# A minibinder on the strand edges of an Acinetobacter nucleotidyltransferase

The binder covered a surface of an Acinetobacter nucleotidyltransferase made up of two exposed strand edges and the helices and loops around them. Each of the binder's two strands paired with a target strand through backbone hydrogen bonds, while its two helices lay over aromatic side chains of the target.

Target sequence: MDGDFDFVSYDLDKMFGLLAKSNPTVLEWVRAHIVYFNAFPEWQGFRDGLLERIDYSALYHHYLSLAKGGMKVMQTADNFTYKKVFYSIRGLMSAELATQEQMPELLITDLFAQVNAIDPLRHWAEDYLEIKKQQKEKVQLPEAEQATILNLLEHKIEQLAEKSMQKADRRASLETYLTDYSRHLKQHYYQ

Starting binder sequence: RIRIHYITDGGKIIFIIKVPNPSDKSSISIEEIKSVIKPLLAERLSVKELEKALKERLKELLKR

Computed backbone of the complex, before any changes:
Amino acid sequence: MDGDFDFVSYDLDKMFGLLAKSNPTVLEWVRAHIVYFNAFPEWQGFRDGLLERIDYSALYHHYLSLAKGGMKVMQTADNFTYKKVFYSIRGLMSAELATQEQMPELLITDLFAQVNAIDPLRHWAEDYLEIKKQQKEKVQLPEAEQATILNLLEHKIEQLAEKSMQKADRRASLETYLTDYSRHLKQHYYQ
Amino acid sequence: RIRIHYITDGGKIIFIIKVPNPSDKSSISIEEIKSVIKPLLAERLSVKELEKALKERLKELLKR
């Protein structure tokens, strides 16, 4: 009956707590392309300051974990679909961009432009868009193709592990920024 | 399915956004959604009342 609409919300304190943990979902909210209503004080300055202080090491681990989790799920019965392969690839592309201290773009064609043109996972993901247009994204891959794509995914994971994120730990700067900004808002917003 | 995200502070909605969803095929324009939201915010509704009213108004738009 009411399946056409869904609402997701956070209070401000929870939003800041998730941002301090580099939660990728809440980061997408901060970067949203469509804003219907904005009474958030000093939004643009907050957003710009946050984006300069992203903890890319934490973000990398979030995306890598999501991709590995998706790979595990798709190997269970009846789950090796084009859609699940695509989202695992998207997670690995996003993890790779985090190793380069780049925020992954939200729109898929912009995301492709950020990734190496000869990456076979990018090529696979580009072909997926046609499958989605044909409404075949929930179709399972043939068994022979399953082995091939798993090898590509695991090879990508090995490449990412060699890059190491040890040199960029920005967690303390991010946490300080969010704490200071939260105090600033409470002093000016509630007064 | 259209998913709308919002942020609250002190029981008031301070931010309403849409995060891109690849499966979103809605024909409702951004301006149509804003025109529904604006008067509802003026009615001093609770968050739950706003969600209900917004669903009802947007459902009417989809029937057009």

All structures and outcomes here were computed, and are plausible predictions that no measurement has verified. In each round, a script mutated the working design, meaning the best binder so far.

## The loop and the first strand

Round 1 put aspartate in place of Pro22, a binder loop residue that only grazed target Lys132. Predicted binding strength was higher than for the starting binder, and the variant became the working design. Asp22 formed a salt bridge with target Arg90, rested against Leu107 and Ile108, and hydrogen-bonded to the Ile108 backbone. The carboxylate probably helped by anchoring a nearly idle position.

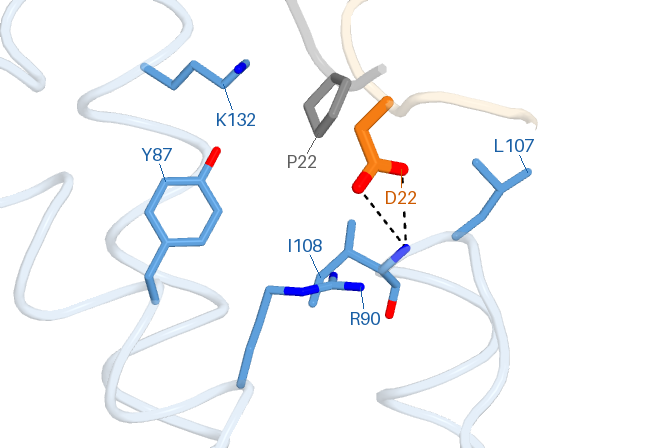
Aspartate (orange) in place of binder Pro22 (gray), with target Tyr87, Arg90, Leu107, Ile108 and Lys132 in blue. Each close-up shows one of several predicted models, with close polar atoms joined by dashes; the text counts only contacts that most of the models share.

Round 2 tried leucine in place of Tyr6, which lay in the binder's first strand against target Phe7 and Ser9. There was reason to expect stronger binding, so the mutation was kept. Leucine had the same neighbours and the same backbone bonds to target Val8 and Tyr10, so its own contacts did not explain the gain. Farther along the strand, binder Asp9 acquired a salt bridge with target Lys186.

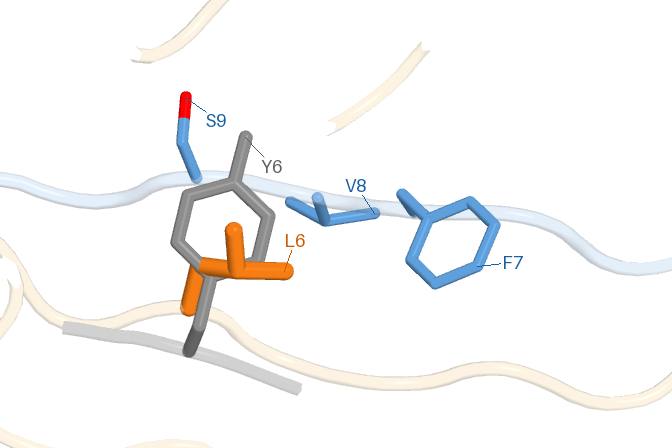
Leucine in place of binder Tyr6, with target Phe7, Val8 and Ser9.

## The helices and the hydrophobic faces of the strands

Round 3 put glutamate in place of Leu58, which reached from the binder's second helix to target Phe5 and Phe7. The variant was dropped, being predicted to bind worse. Glutamate left both rings, touched target Gly3 and hydrogen-bonded to the backbone of Asp4, close to that residue's negative charge. Lost hydrophobic cover and charge repulsion probably outweighed the new bond.

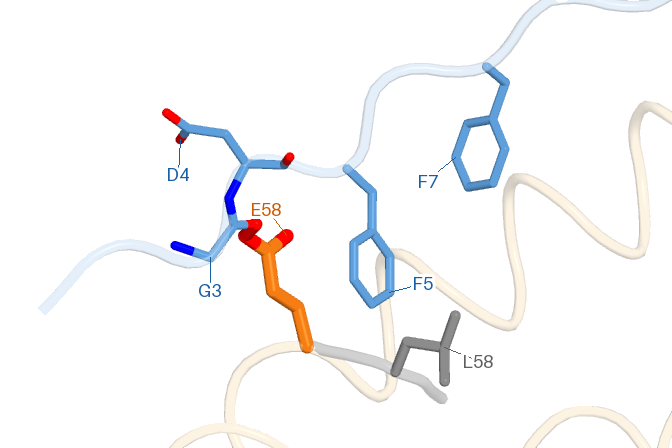
Glutamate in place of binder Leu58, with target Gly3, Asp4, Phe5 and Phe7.

Round 4 combined leucine in place of Asp9, glutamate in place of Asp22 and valine in place of Ile37. At the end of the first strand, Asp9 had bonded to target Lys186 and Tyr190 but sat near the like charges of Asp11 and Asp13. Asp22 had touched target Leu107 and Ile108, and Ile37, in the first helix, had touched target Tyr36. After these mutations, the binder was expected to bind tighter, and all three were carried forward.

Leu9 nestled among target Leu12, Leu185, Lys186, Tyr189 and Tyr190. Glu22 hydrogen-bonded to the backbones of both target Ile108 and Thr109, while Val37 made little contact. Exchanging a repelled charge for a hydrophobic side chain was a plausible source of the gain, though no mutation was tested alone.

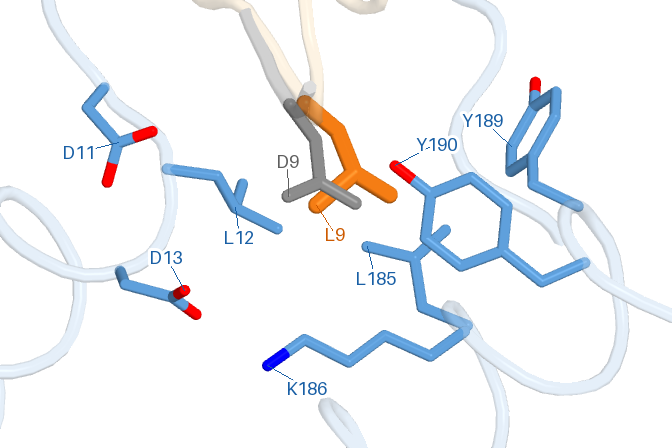
Leucine in place of binder Asp9, with target Asp11, Leu12, Asp13, Leu185, Lys186, Tyr189 and Tyr190.

Round 5 put isoleucine in place of Phe15, a second-strand residue lying against target Val35, Asn38, Phe40 and Trp43. With this change, the modelled binder held the target more loosely, so phenylalanine stayed. Isoleucine no longer reached Val35, suggesting that the larger ring filled this site better.

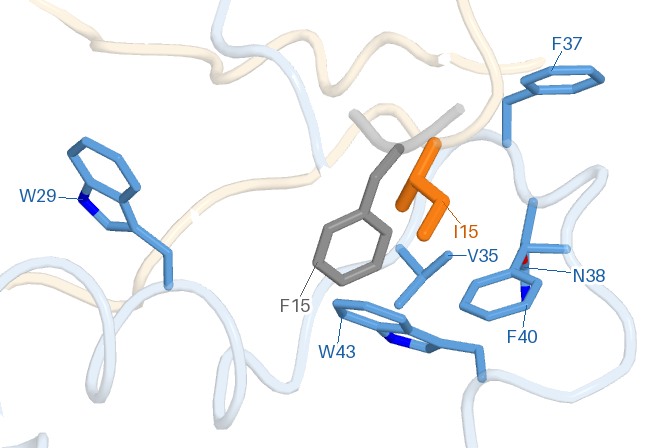
Isoleucine in place of binder Phe15, with target Val35, Asn38, Phe40 and Trp43.

Round 6 changed both strands, with phenylalanine in place of His5, methionine in place of Ile7 and phenylalanine in place of Ile16. His5 had touched target Trp29; Ile7, target Leu12, Met15 and Trp29; and Ile16, target Tyr36 and Phe37. Computed binding strength was far lower than for the working design, and the set was discarded. Phe5 gained neighbours, Met7 exchanged target Trp29 for Phe40, and Phe16 kept the old partners. Added bulk may have disturbed the fit of the strands, but the individual effects could not be separated.

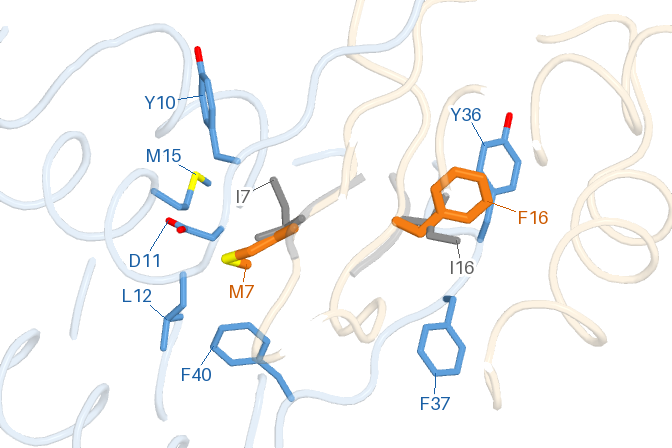
Methionine in place of binder Ile7 and phenylalanine in place of Ile16, with target Leu12, Met15, Tyr36, Phe37 and Phe40.

Round 7 brought leucine in place of Pro20, leucine in place of Lys34 and glutamate in place of Leu54. The loop proline had rested on target Ala32, His33, Leu106 and Leu107, while the helical Lys34 and Leu54 had covered target Tyr36 and Phe7, respectively. There was reason to expect much weaker binding, and none was kept. Leu20 shifted to target His33 and Ile34, Leu34 found no lasting partner, and Glu54 left target Phe7. Any of these packing losses could have contributed.

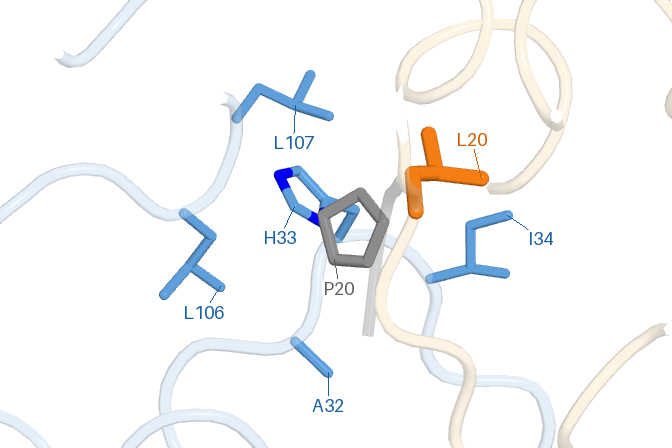
Leucine in place of binder Pro20, with target Ala32, His33, Ile34, Leu106 and Leu107.

Round 8 put isoleucine in place of Val19, glutamine in place of Val37 and leucine in place of Lys55. Val19, in the loop, had met target Glu28 and Trp29; Val37 had skimmed target Tyr36 and Phe37; and Lys55, in the second helix, had lain on target Phe7. The variant was dropped, with far worse predicted binding. The first two positions kept their partners and Leu55 added target Phe5, so the local contacts left the loss unexplained.

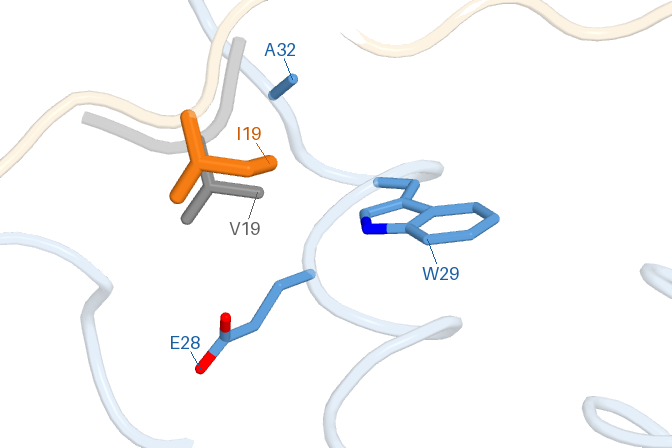
Isoleucine in place of binder Val19, with target Glu28, Trp29 and Ala32.

## Side chains along the target's strands

Round 9 tested arginine in place of His5, the first-strand residue against target Trp29. After this mutation, the binder was predicted to bind more loosely, and histidine was retained. Arg5 touched target Val8 and Trp29 and formed a salt bridge and a hydrogen bond with Asp6. However, binder Arg1 and Arg3 both lost their bridges to that aspartate, so the new arginine may have been competing for an occupied partner.

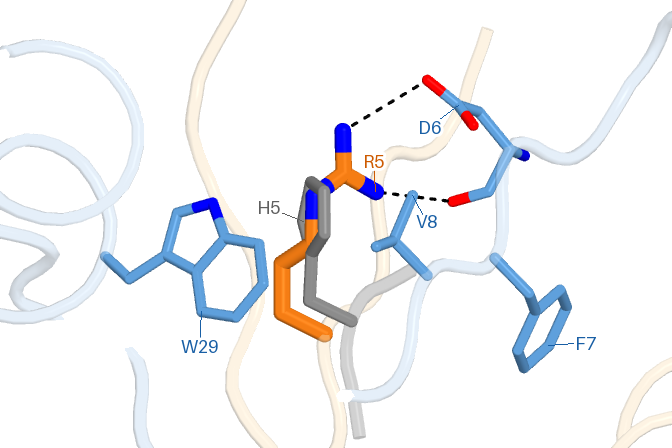
Arginine in place of binder His5, with target Asp6, Phe7, Val8 and Trp29.

Round 10 isolated leucine in place of Lys34, the first-helix residue on target Tyr36. Once leucine was installed, the modelled binder bound far more loosely, and lysine stayed. Leucine still touched the ring, so that contact did not account for the result. Elsewhere, binder Leu9 lost target Lys186, and binder Lys12 and Ile14 lost target Tyr189, hinting at a wider shift.

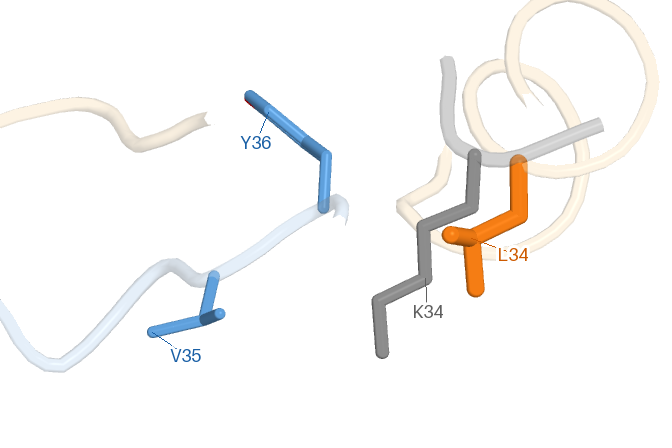
Leucine in place of binder Lys34, with target Val35 and Tyr36.

Round 11 put tryptophan in place of Arg3, a first-strand residue that formed a salt bridge with target Asp6 and touched Val8. Predicted binding strength seemed level with the working design, which was left unchanged. Tryptophan lay against target Asp6 and Phe7. This packing may have offset the lost bridge, particularly as binder Arg1 still paired with the aspartate.

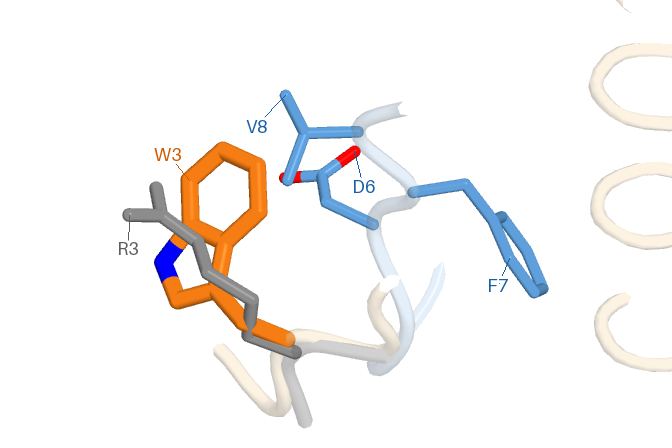
Tryptophan in place of binder Arg3, with target Asp6, Phe7 and Val8.

Round 12 tried serine in place of Ile7, which pointed from the first strand into target Leu12, Met15 and Trp29. There was reason to expect far weaker binding, and the mutation was rejected. Serine only brushed target Tyr10 and Met15, and was probably too small and polar for this hydrophobic patch.

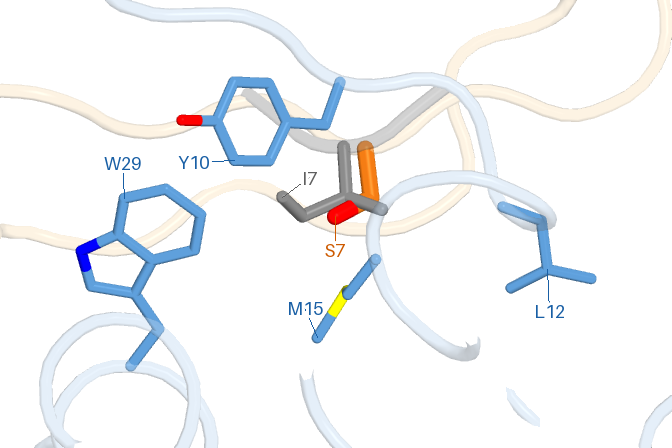
Serine in place of binder Ile7, with target Tyr10, Leu12, Met15 and Trp29.

Round 13 put tyrosine in place of Leu41, a first-helix contact for target Phe37. The variant was set aside, being computed to bind much worse. Tyrosine still met Phe37, leaving no obvious local explanation. Its bulk may have shifted the binder, whose Leu6 lost target Phe7 and whose Arg1 lost its bridge to target Asp6.

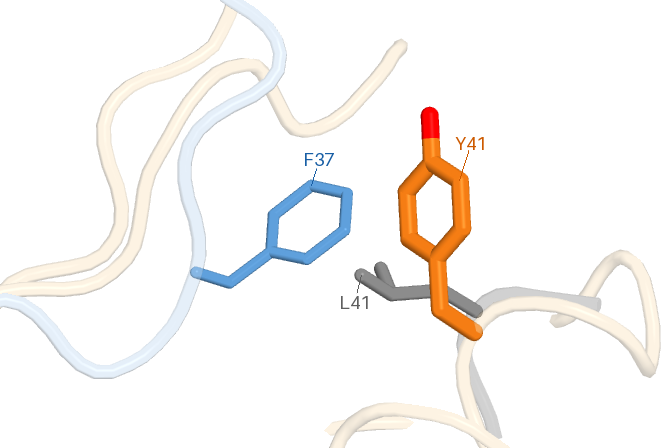
Tyrosine in place of binder Leu41, with target Phe37.

Round 14 joined arginine in place of His5, phenylalanine in place of Leu6 and glutamine in place of Lys18. His5 had touched target Trp29; Leu6, target Phe7 and Ser9; and the loop residue Lys18, target Ile34 and Tyr36. After these mutations, the binder was expected to bind about as before, and the working design stood. Arg5 again bridged to target Asp6, Phe6 kept leucine's partners, and Gln18 added a hydrogen bond to target Tyr36. Since Arg5 alone had been unfavorable, one or both companions apparently compensated.

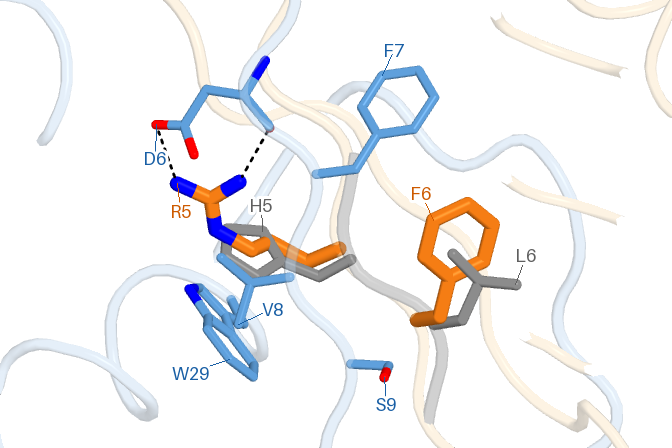
Phenylalanine in place of binder Leu6 and arginine in place of His5, with target Asp6, Phe7, Val8, Ser9 and Trp29.

## The flanking helices, the loop and the second strand

Round 15 put lysine in place of Leu62, which touched target Gly3 and Phe5 from the end of the second helix. With lysine there, the modelled binder bound much as before, and the mutation was not carried forward. Lysine hydrogen-bonded to the target's Gly3 backbone and formed a salt bridge with Asp4, apparently an even trade for the hydrophobic packing.

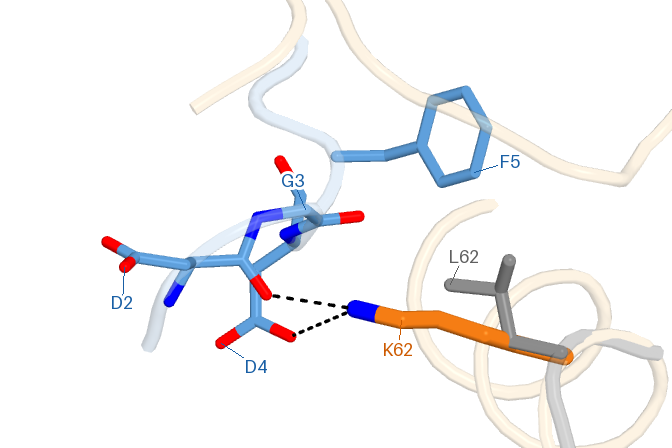
Lysine in place of binder Leu62, with target Asp2, Gly3, Asp4 and Phe5.

Round 16 tried arginine in place of Pro20, the loop residue against target Ala32, His33, Leu106 and Leu107. Predicted binding strength was lower than for the working design, so proline remained. Arginine kept only Leu107. Proline's compact ring probably spanned the two target loops better than a long, flexible side chain could.

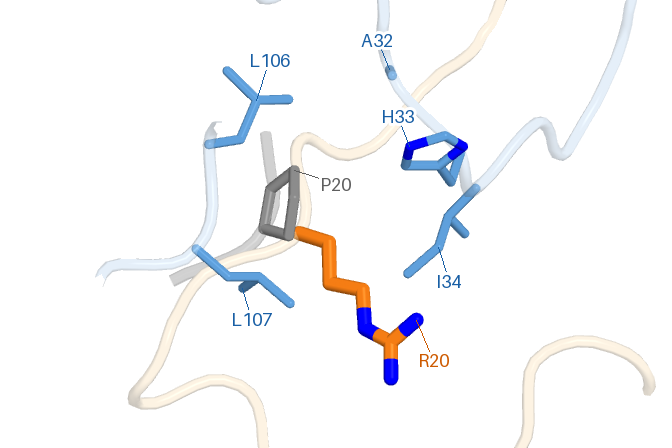
Arginine in place of binder Pro20, with target Ala32, His33, Ile34, Leu106 and Leu107.

Round 17 put glycine in place of Lys34, which lay on target Tyr36. There was reason to expect much weaker binding, and the variant was discarded. Glycine made no stable contact and may also have destabilized the helix. Because leucine had fared poorly here too, lysine's charge or reach probably mattered beyond simply touching the ring.

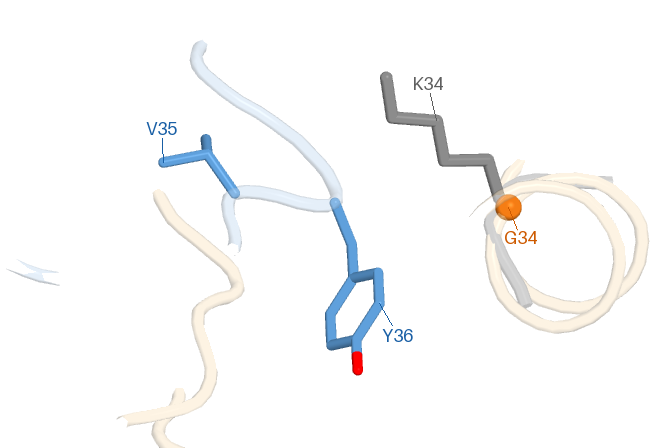
Glycine in place of binder Lys34, with target Val35 and Tyr36.

Round 18 combined histidine in place of Ile16, phenylalanine in place of Leu41 and methionine in place of Leu54. Ile16 had met target Tyr36 and Phe37 through both backbone and side chain, Leu41 had touched target Phe37, and Leu54 had touched target Phe7. The variant was dropped, as its predicted binding was far worse. It could not be placed reliably on the target, so no new contacts could be read and no single mutation blamed.

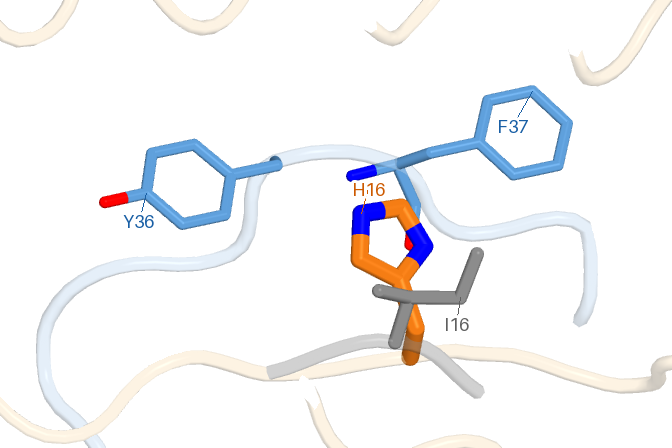
Histidine in place of binder Ile16, with target Tyr36 and Phe37.

## The whole interface

The best design was the one from round 4, with leucine in place of Tyr6, leucine in place of Asp9, glutamate in place of Pro22 and valine in place of Ile37. It was predicted to bind far better than the starting binder, through a confidently modelled interface.

Final binder sequence: RIRIHLITLGGKIIFIIKVPNESDKSSISIEEIKSVVKPLLAERLSVKELEKALKERLKELLKR

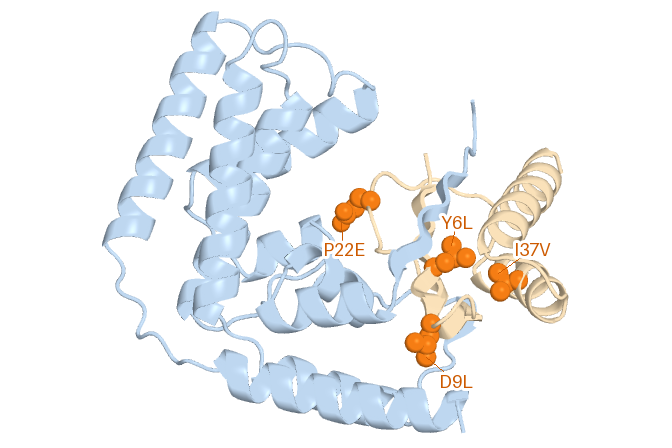
The final complex, with the target pale blue, the binder pale orange and side chains that differ from the start as orange spheres.

The predictions favored a binder that paired with both target strands and covered the hydrophobic surface beside them. On the binder's strands, this meant leucine at position 6, isoleucine at 7, a large aromatic ring at 15 and, on evidence from combined mutations only, leucine at 9 and isoleucine at 16. On its helices, it meant lysine at 34 over target Tyr36, leucine at 41 on target Phe37, and leucine at 58 on target Phe5 and Phe7. The loop did best with proline at 20 and an acidic side chain at 22 that could hydrogen-bond to the target backbone. Position 3 tolerated tryptophan, and 62 tolerated lysine.

The predictions disfavored smaller side chains at binder positions 7 and 15, an aromatic ring at 41, leucine or glycine at 34, an acid at 58, and arginine at 20 or, on its own, at 5.